Interviewer: What part of the target does this binder cover?

Designer: A mostly helical face of a bacterial response regulatory domain-containing protein. Leucine, valine, methionine and tyrosine side chains form a largely nonpolar patch there, with glutamates and basic residues alongside. The binder is a nanobody of 113 residues.

Interviewer: The target sequence is: MARILVIDDDIQICEMLSQMLQKEGFEVAYAENGIKAGRIYRAIFVDLVITDIIMPDKEGLETIVELRRDFPDIKIIAISGGGRVGPEPYLKMAKSMGAMFTFVKPIDRGELVDAIHKALGSEKK

The starting nanobody is: DVQLQASGGGSVQAGGSLRLSCVASQNVFENALAGWYRQVPGSQRERVALIYRDITAYAGSVEGRFTISRDNAKNSIYLQMNNLKPEDSAVYYCRALSLYDYWGQGTQVTVSS

Predicted structure:
Amino acid sequence: MARILVIDDDIQICEMLSQMLQKEGFEVAYAENGIKAGRIYRAIFVDLVITDIIMPDKEGLETIVELRRDFPDIKIIAISGGGRVGPEPYLKMAKSMGAMFTFVKPIDRGELVDAIHKALGSEKK
Amino acid sequence: DVQLQASGGGSVQAGGSLRLSCVASQNVFENALAGWYRQVPGSQRERVALIYRDITAYAGSVEGRFTISRDNAKNSIYLQMNNLKPEDSAVYYCRALSLYDYWGQGTQVTVSS
């Protein structure tokens, strides 16, 4: 059973993603910031991280850099939405930093689940 | 030890321009998430502009007016600030985040109406 860590300071988003992913058979933990995410990642085995990278005063891109620095084998999916600024430069930057897939909110469940399987290598035969 | 030295701040009237510079003692910007942040006393530090490799991103409040650039040969990043507004007044900090998290000491920008 793969374990997913969701990083988002919006509890409603964390709860929605948790419920969606649990129905797909994943274990889900969440953290409201990168510091707590790092602590959880060290304390339990996490197979993949999903992180929001665009929040008005938040450190989403910085979180990707810090997690990749501390955990070089970490697998990351970046999501963005909710801002006045179009997300494309931030998503492109996240991809360049090592995010394996990127999404714009609202997130299509099937596309996200497919990306998770690709990131974990479970679709490869 | 890596040192980041920010400079180029000053006082300017609204509509004016300034160019901030951040020089590092070693090559730390080439593979870092580098950028400029600003802080008004009593407020949280906010992201202004970022550069990573060839990709730049800006806060909505400065997009179209500010331009970040990097010169790896000079171990420097820059922030060209055009059409300045009083709300741009703040201490501006440069940062390089990679294996280590380096911050400059800040440079004051004051825009009068």

Numbering runs sequentially along each chain, with no antibody scheme. Is any of this measured?

Designer: No, every structure and every effect on binding is a computed prediction.

Interviewer: The first trial is Arg95Tyr, in the binder's CDR3 loop, where the arginine forms a salt bridge with target Glu66. True or false: the variant is predicted to bind less tightly than the starting design.

Designer: True, far less tightly. The prediction cannot place it reliably on the target. Tyrosine removes a positive charge beside acidic residues and adds a rigid ring, and either could be responsible. The starting design remains the current lead.

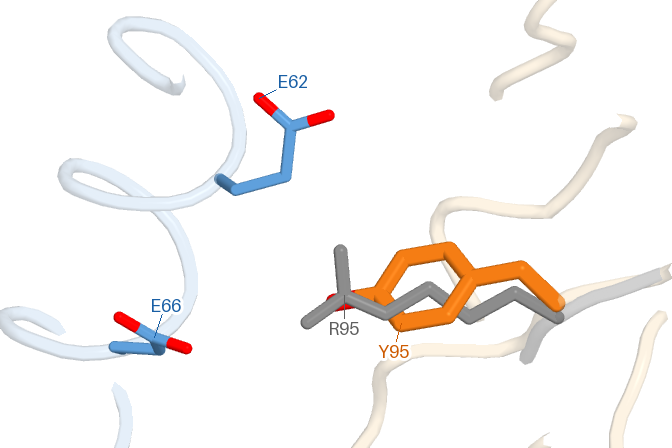
Arg95Tyr is laid onto the earlier design's pose near target Glu62 and Glu66, with the old side chain gray, the new one orange and target residues blue. Throughout, dashed lines are the polar contacts of just the one model drawn; the text counts only contacts that most of the models share.

Interviewer: In CDR2, binder Tyr52 rests against target Met93, Ser96 and Met97. Tell me whether Tyr52Gln leaves predicted binding better or worse than the current lead's.

Designer: Worse. Glutamine hydrogen-bonds to Ser96 and still touches Met97, but loses Met93. The new bond apparently cannot replace a broad ring lying across the methionines, so tyrosine stays.

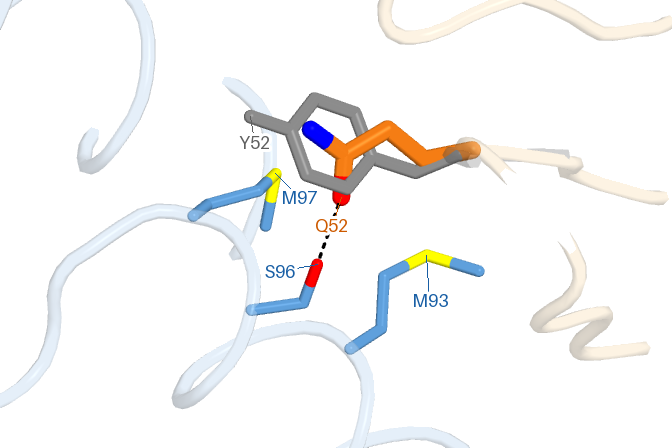
Tyr52Gln is shown with target Met93, Ser96 and Met97.

Interviewer: The next trial pairs Leu33Ile with Ile51Phe. Leu33, in CDR1, nestles against target Leu61, Glu62, Val65 and Met97, while Ile51, in CDR2, only grazes Met93. Is modelled binding worse or better?

Designer: Worse, and neither change is kept. No dependable bound arrangement emerges. Branching near the backbone at 33 or extra bulk at 51 might spoil the fit, but this trial cannot separate them.

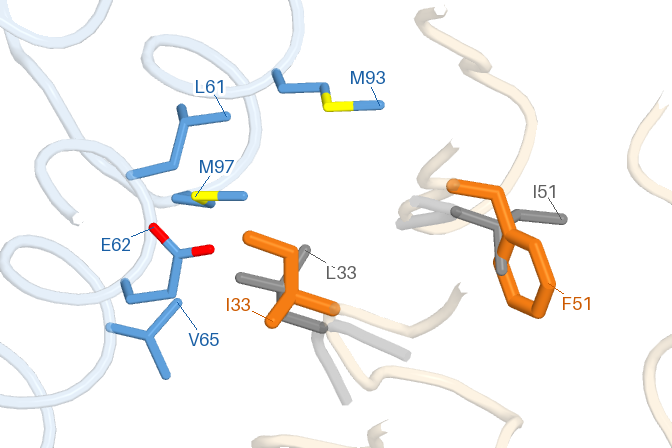
Leu33Ile and Ile51Phe are shown with target Leu61, Glu62, Val65, Met93 and Met97.

Interviewer: Back to binder Tyr52, lying over target Met93, Ser96 and Met97. Does Tyr52Gly improve predicted binding, or is it a liability?

Designer: It's a large liability, and the binder's placement becomes uncertain. Glycine has no side chain to cover the methionines, and it may also loosen the loop.

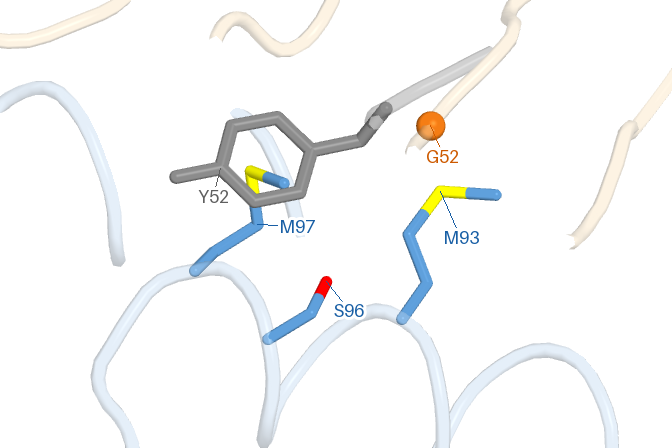
Tyr52Gly is shown with target Met93, Ser96 and Met97.

Interviewer: So if I introduce Tyr52Phe at that same spot, does expected binding go down?

Designer: No, it holds about steady. Phenylalanine covers the same residues. Elsewhere, binder Arg53 gains a hydrogen bond to the backbone of target Ser96, and binder Glu63 meets target Val85, with no clear net benefit. Taken with glutamine and glycine, this suggests that the ring matters and its hydroxyl is dispensable. The current lead keeps tyrosine.

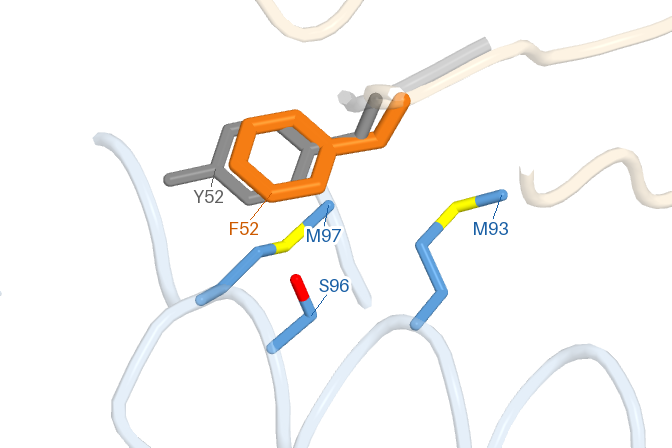
Tyr52Phe is shown with target Met93, Ser96 and Met97.

Interviewer: Next door, Arg53 only brushes target Ser96 in the current lead. True or false: the Arg53Ser variant is predicted to bind less tightly.

Designer: False; computed binding is roughly equal. Serine also makes only glancing contact with Ser96, so the long, charged side chain seems to contribute little in this design. The change is not carried forward.

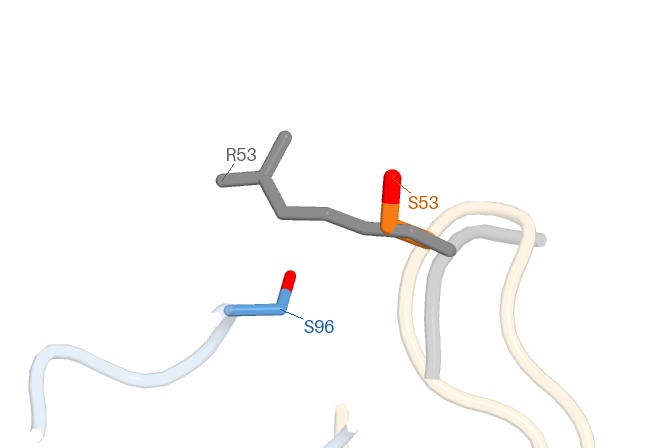
Arg53Ser is shown with target Ser96.

Interviewer: Leu50, also in CDR2, leans on target Met93. Tell me whether Leu50Asn leaves modelled binding better or worse.

Designer: Worse. Asparagine still reaches Met93, so the contacts alone don't explain it. A polar amide is probably a poorer partner for methionine, since it gives up bonds to water and gets little back. Leucine stays.

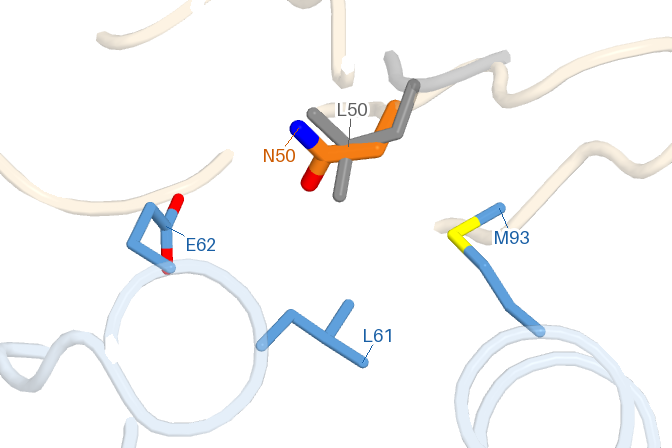
Leu50Asn is shown with target Leu61, Glu62 and Met93.

Interviewer: In CDR3, Leu97 lies against target Glu62, Val65 and Glu66. Is predicted binding worse or better with Leu97Phe?

Designer: Better, and this becomes the current lead. Phenylalanine touches the same residues, and its larger, flat ring plausibly covers the valine and the glutamates' carbon stems more fully. Binder Asp101 also no longer sits close to the like charge of Glu66, which may help. Binder Arg53 gains a hydrogen bond to the backbone of target Ser96, although that also appears with Tyr52Phe without a clear benefit.

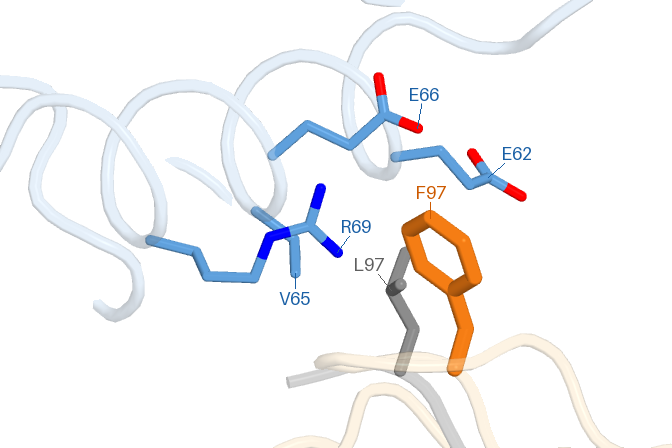
Leu97Phe is shown with target Glu62, Val65, Glu66 and Arg69.

Interviewer: On that background come Leu50Thr and Ile51Leu together. Leu50 presses on target Met93, which Ile51 hardly reaches. Does the pair improve computed binding, or is it a liability?

Designer: It's a liability, and both are dropped. Thr50 still meets Met93 and Leu51 remains marginal. A smaller, more polar residue at 50 would fit the asparagine result, but the change at 51 could share the blame.

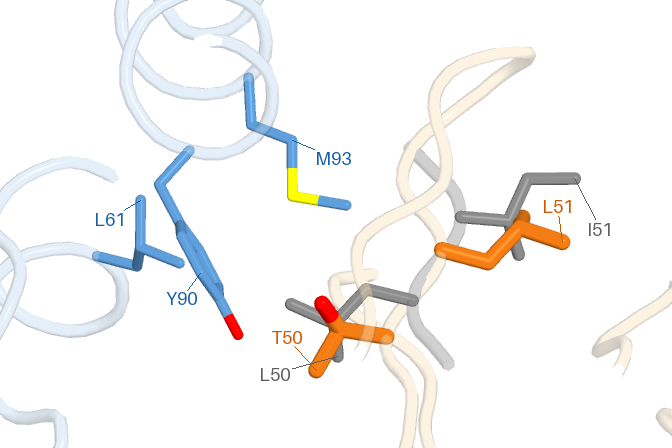
Leu50Thr and Ile51Leu are shown with target Leu61, Tyr90 and Met93.

Interviewer: Binder Leu33 now contacts target Leu61, Glu62 and Met97. So if I introduce Leu33His, does predicted binding go down?

Designer: Yes, it drops sharply, and there is no trustworthy placement to inspect. Histidine might look like a partner for Glu62, but I infer that its polar ring fits poorly between the target's leucine and methionine. Leu33 stays.

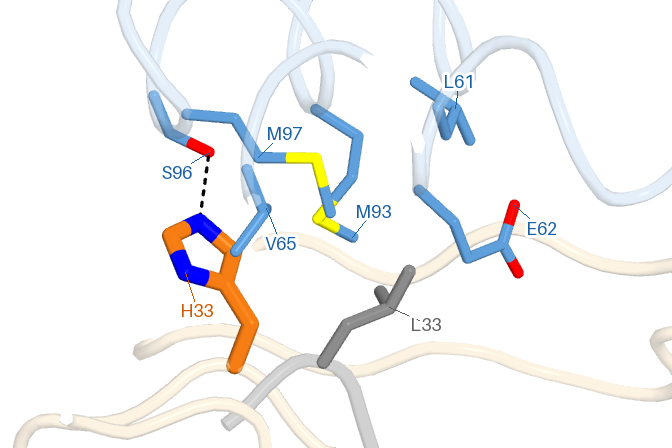
Leu33His is shown with target Leu61, Glu62, Val65, Met93, Ser96 and Met97.

Interviewer: In CDR3, Ser98 and Leu99 both hydrogen-bond through their backbones to target Arg69, and Leu99 also rests against it. True or false: with Ser98Gly and Leu99Gln together, the binder is predicted to bind less tightly than the current lead.

Designer: False; it is predicted to bind more tightly, and both changes join the current lead. The backbone bonds persist while the leucine's packing disappears, so the contacts offer no clear explanation. Glycine may let the loop turn more easily, or glutamine may suit an exposed position. Neither can be credited alone.

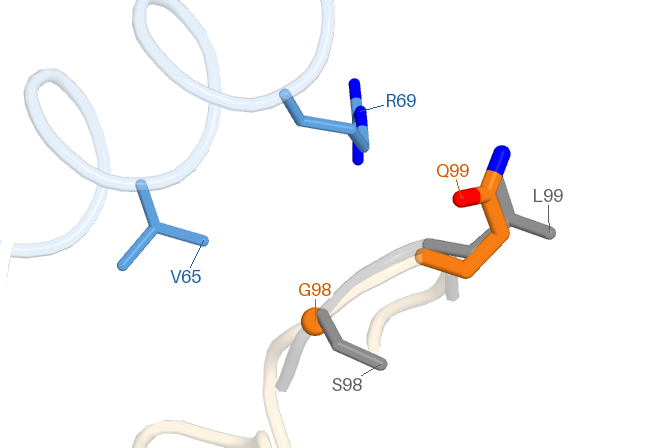
Ser98Gly and Leu99Gln are shown with target Val65 and Arg69.

Interviewer: Binder Leu50 now sits against target Tyr90 as well as Met93. Tell me whether Leu50Ile leaves expected binding better or worse.

Designer: Better, so Ile50 is carried forward. It has the same partners, and the two side chains are alike in size and both nonpolar. The likely difference is shape, with isoleucine's earlier branch fitting more snugly against the tyrosine and methionine.

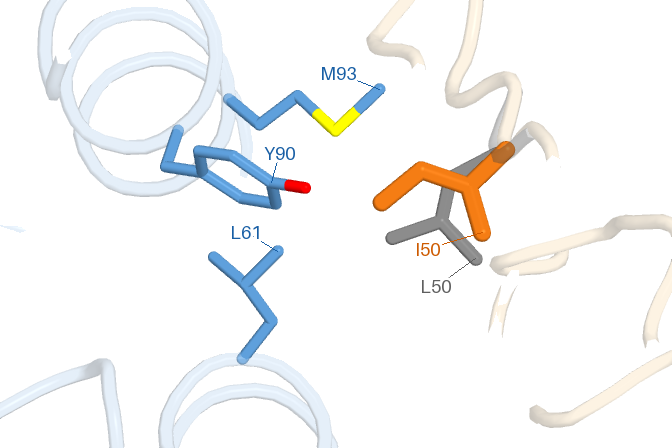
Leu50Ile is shown with target Leu61, Tyr90 and Met93.

Interviewer: Binder Phe97 covers target Glu62, Val65 and Glu66. Is modelled binding worse or better with Phe97Asp?

Designer: Far worse, with no convincing bound arrangement. Aspartate removes the ring and would put a negative charge near the glutamates, so lost packing and repulsion probably both contribute.

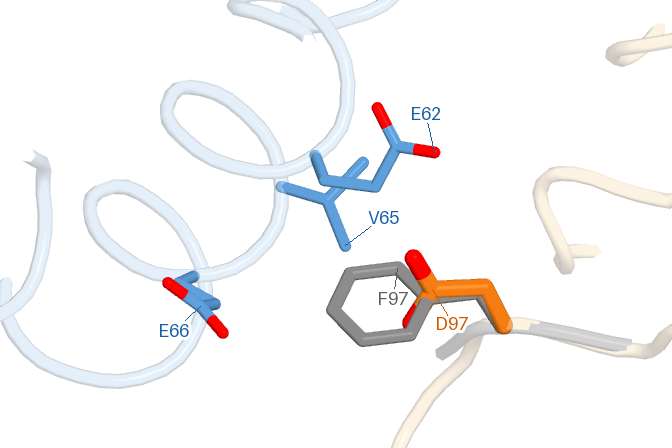
Phe97Asp is laid onto the earlier design's pose, with target Glu62, Val65 and Glu66.

Interviewer: Take the same ring, with the same neighbours. Does Phe97Ile improve predicted binding, or is it a liability?

Designer: It's a large liability. Isoleucine keeps Glu62 and Val65 but loses Glu66, and binder Gln99 loses its backbone bond to target Arg69. Binder Arg95 switches its salt bridge from Glu62 to Glu66. Binder Leu33 regains Val65 and framework Tyr37 hydrogen-bonds to Glu62, without making up the loss. Being nonpolar seems insufficient here, as phenylalanine offers a reach and flatness that leucine and isoleucine lack. Phe97 stays.

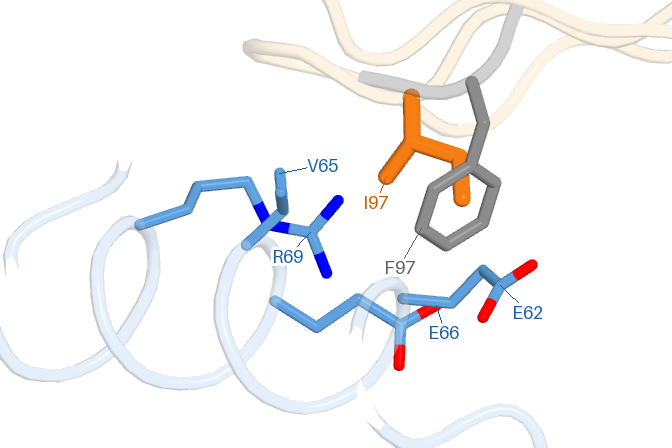
Phe97Ile is shown with target Glu62, Val65, Glu66 and Arg69.

Interviewer: Binder Tyr52 still covers target Met93, Ser96 and Met97, and Arg53 now hydrogen-bonds to the backbone and side chain of Ser96. So if I introduce Tyr52Arg with Arg53Met, does computed binding go down?

Designer: Yes, it drops steeply, and neither is kept. Arg52 touches the methionines and takes over the bonds to Ser96, which Met53 scarcely reaches. Binder Leu33 gains Val65 and Tyr37 bonds to Glu62, but Gly98 and Gln99 lose their bonds to target Arg69. Losing the ring would fit the other results at 52, though the change at 53 may matter too.

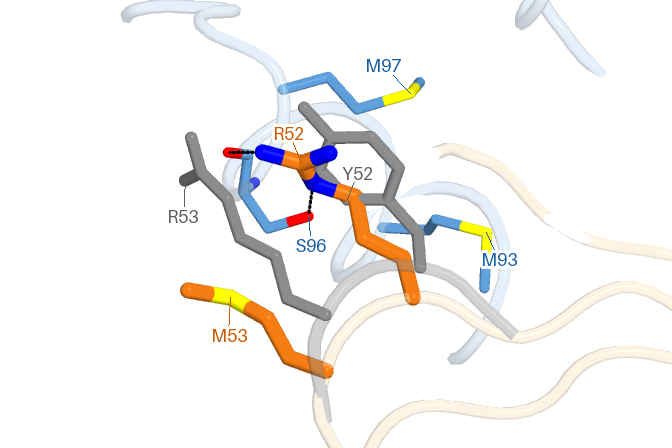
Tyr52Arg and Arg53Met are shown with target Met93, Ser96 and Met97.

Interviewer: Binder Ile50 lies against target Tyr90 and Met93. True or false: the Ile50Asp variant is expected to bind less tightly than the current lead.

Designer: True, by a wide margin, and its position on the target is unresolved. Burying a charge against those side chains is probably costly, in keeping with the other polar replacements at 50. Isoleucine stays.

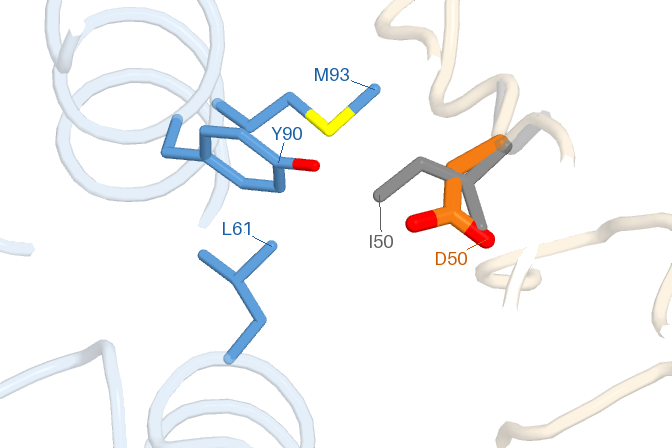
Ile50Asp is laid onto the earlier design's pose, with target Leu61, Tyr90 and Met93.

Interviewer: Binder Gly98 bonds through its backbone to target Arg69. Tell me whether Gly98Glu leaves predicted binding better or worse.

Designer: Worse, so glycine stays. The backbone bond survives, but no salt bridge to Arg69 appears, and binder Arg53 loses its bond to the side chain of target Ser96. Perhaps the loop prefers a small residue, or the acidic helix disfavors another negative charge. The contacts don't settle it.

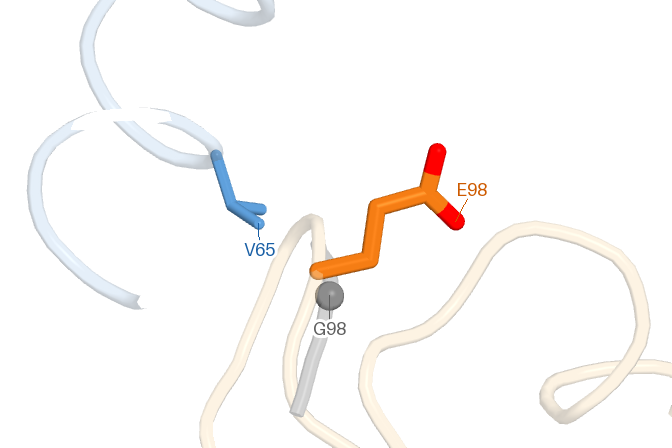
Gly98Glu is shown with target Val65.

Interviewer: Which design comes out best overall?

Designer: The one carrying Leu50Ile, Leu97Phe, Ser98Gly and Leu99Gln. It is predicted to bind far better than the start, with moderate confidence in the modelled interface. Its sequence is: DVQLQASGGGSVQAGGSLRLSCVASQNVFENALAGWYRQVPGSQRERVAIIYRDITAYAGSVEGRFTISRDNAKNSIYLQMNNLKPEDSAVYYCRAFGQYDYWGQGTQVTVSS

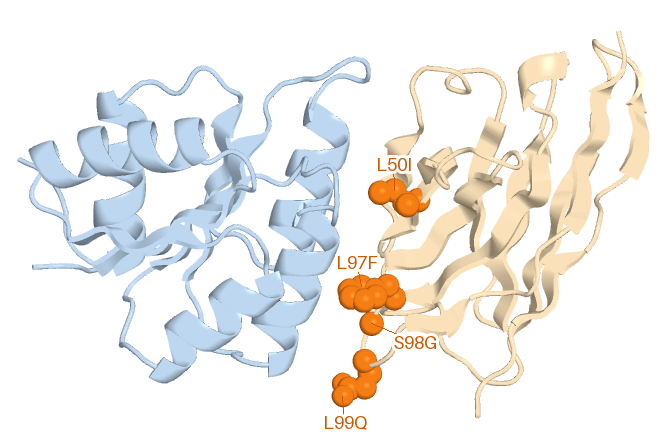
The whole final complex is shown with the target pale blue, the binder pale orange and the side chains that differ from the start as orange spheres.

Interviewer: What does this target want from a binder?

Designer: The predictions favor well-shaped nonpolar side chains at the centre. That means leucine at binder position 33 against target Leu61 and Met97, isoleucine at 50 against Tyr90 and Met93, an aromatic ring at 52 across Met93 and Met97, and phenylalanine at 97 over Glu62, Val65 and Glu66.

Around these, they favor arginine at 95, finally paired with target Glu62, and the Gly98 and Gln99 combination, whose backbone meets target Arg69. Binder Arg53 bonds to target Ser96, though serine does about as well in the starting design. Binder Arg47, Ile55 and Ala57 also make contact, but no trial tests them.

They disfavor polar or charged replacements on the nonpolar patch, acidic residues at 97 or 98, and losing the ring at 52 or 97, even when new hydrogen bonds appear in exchange.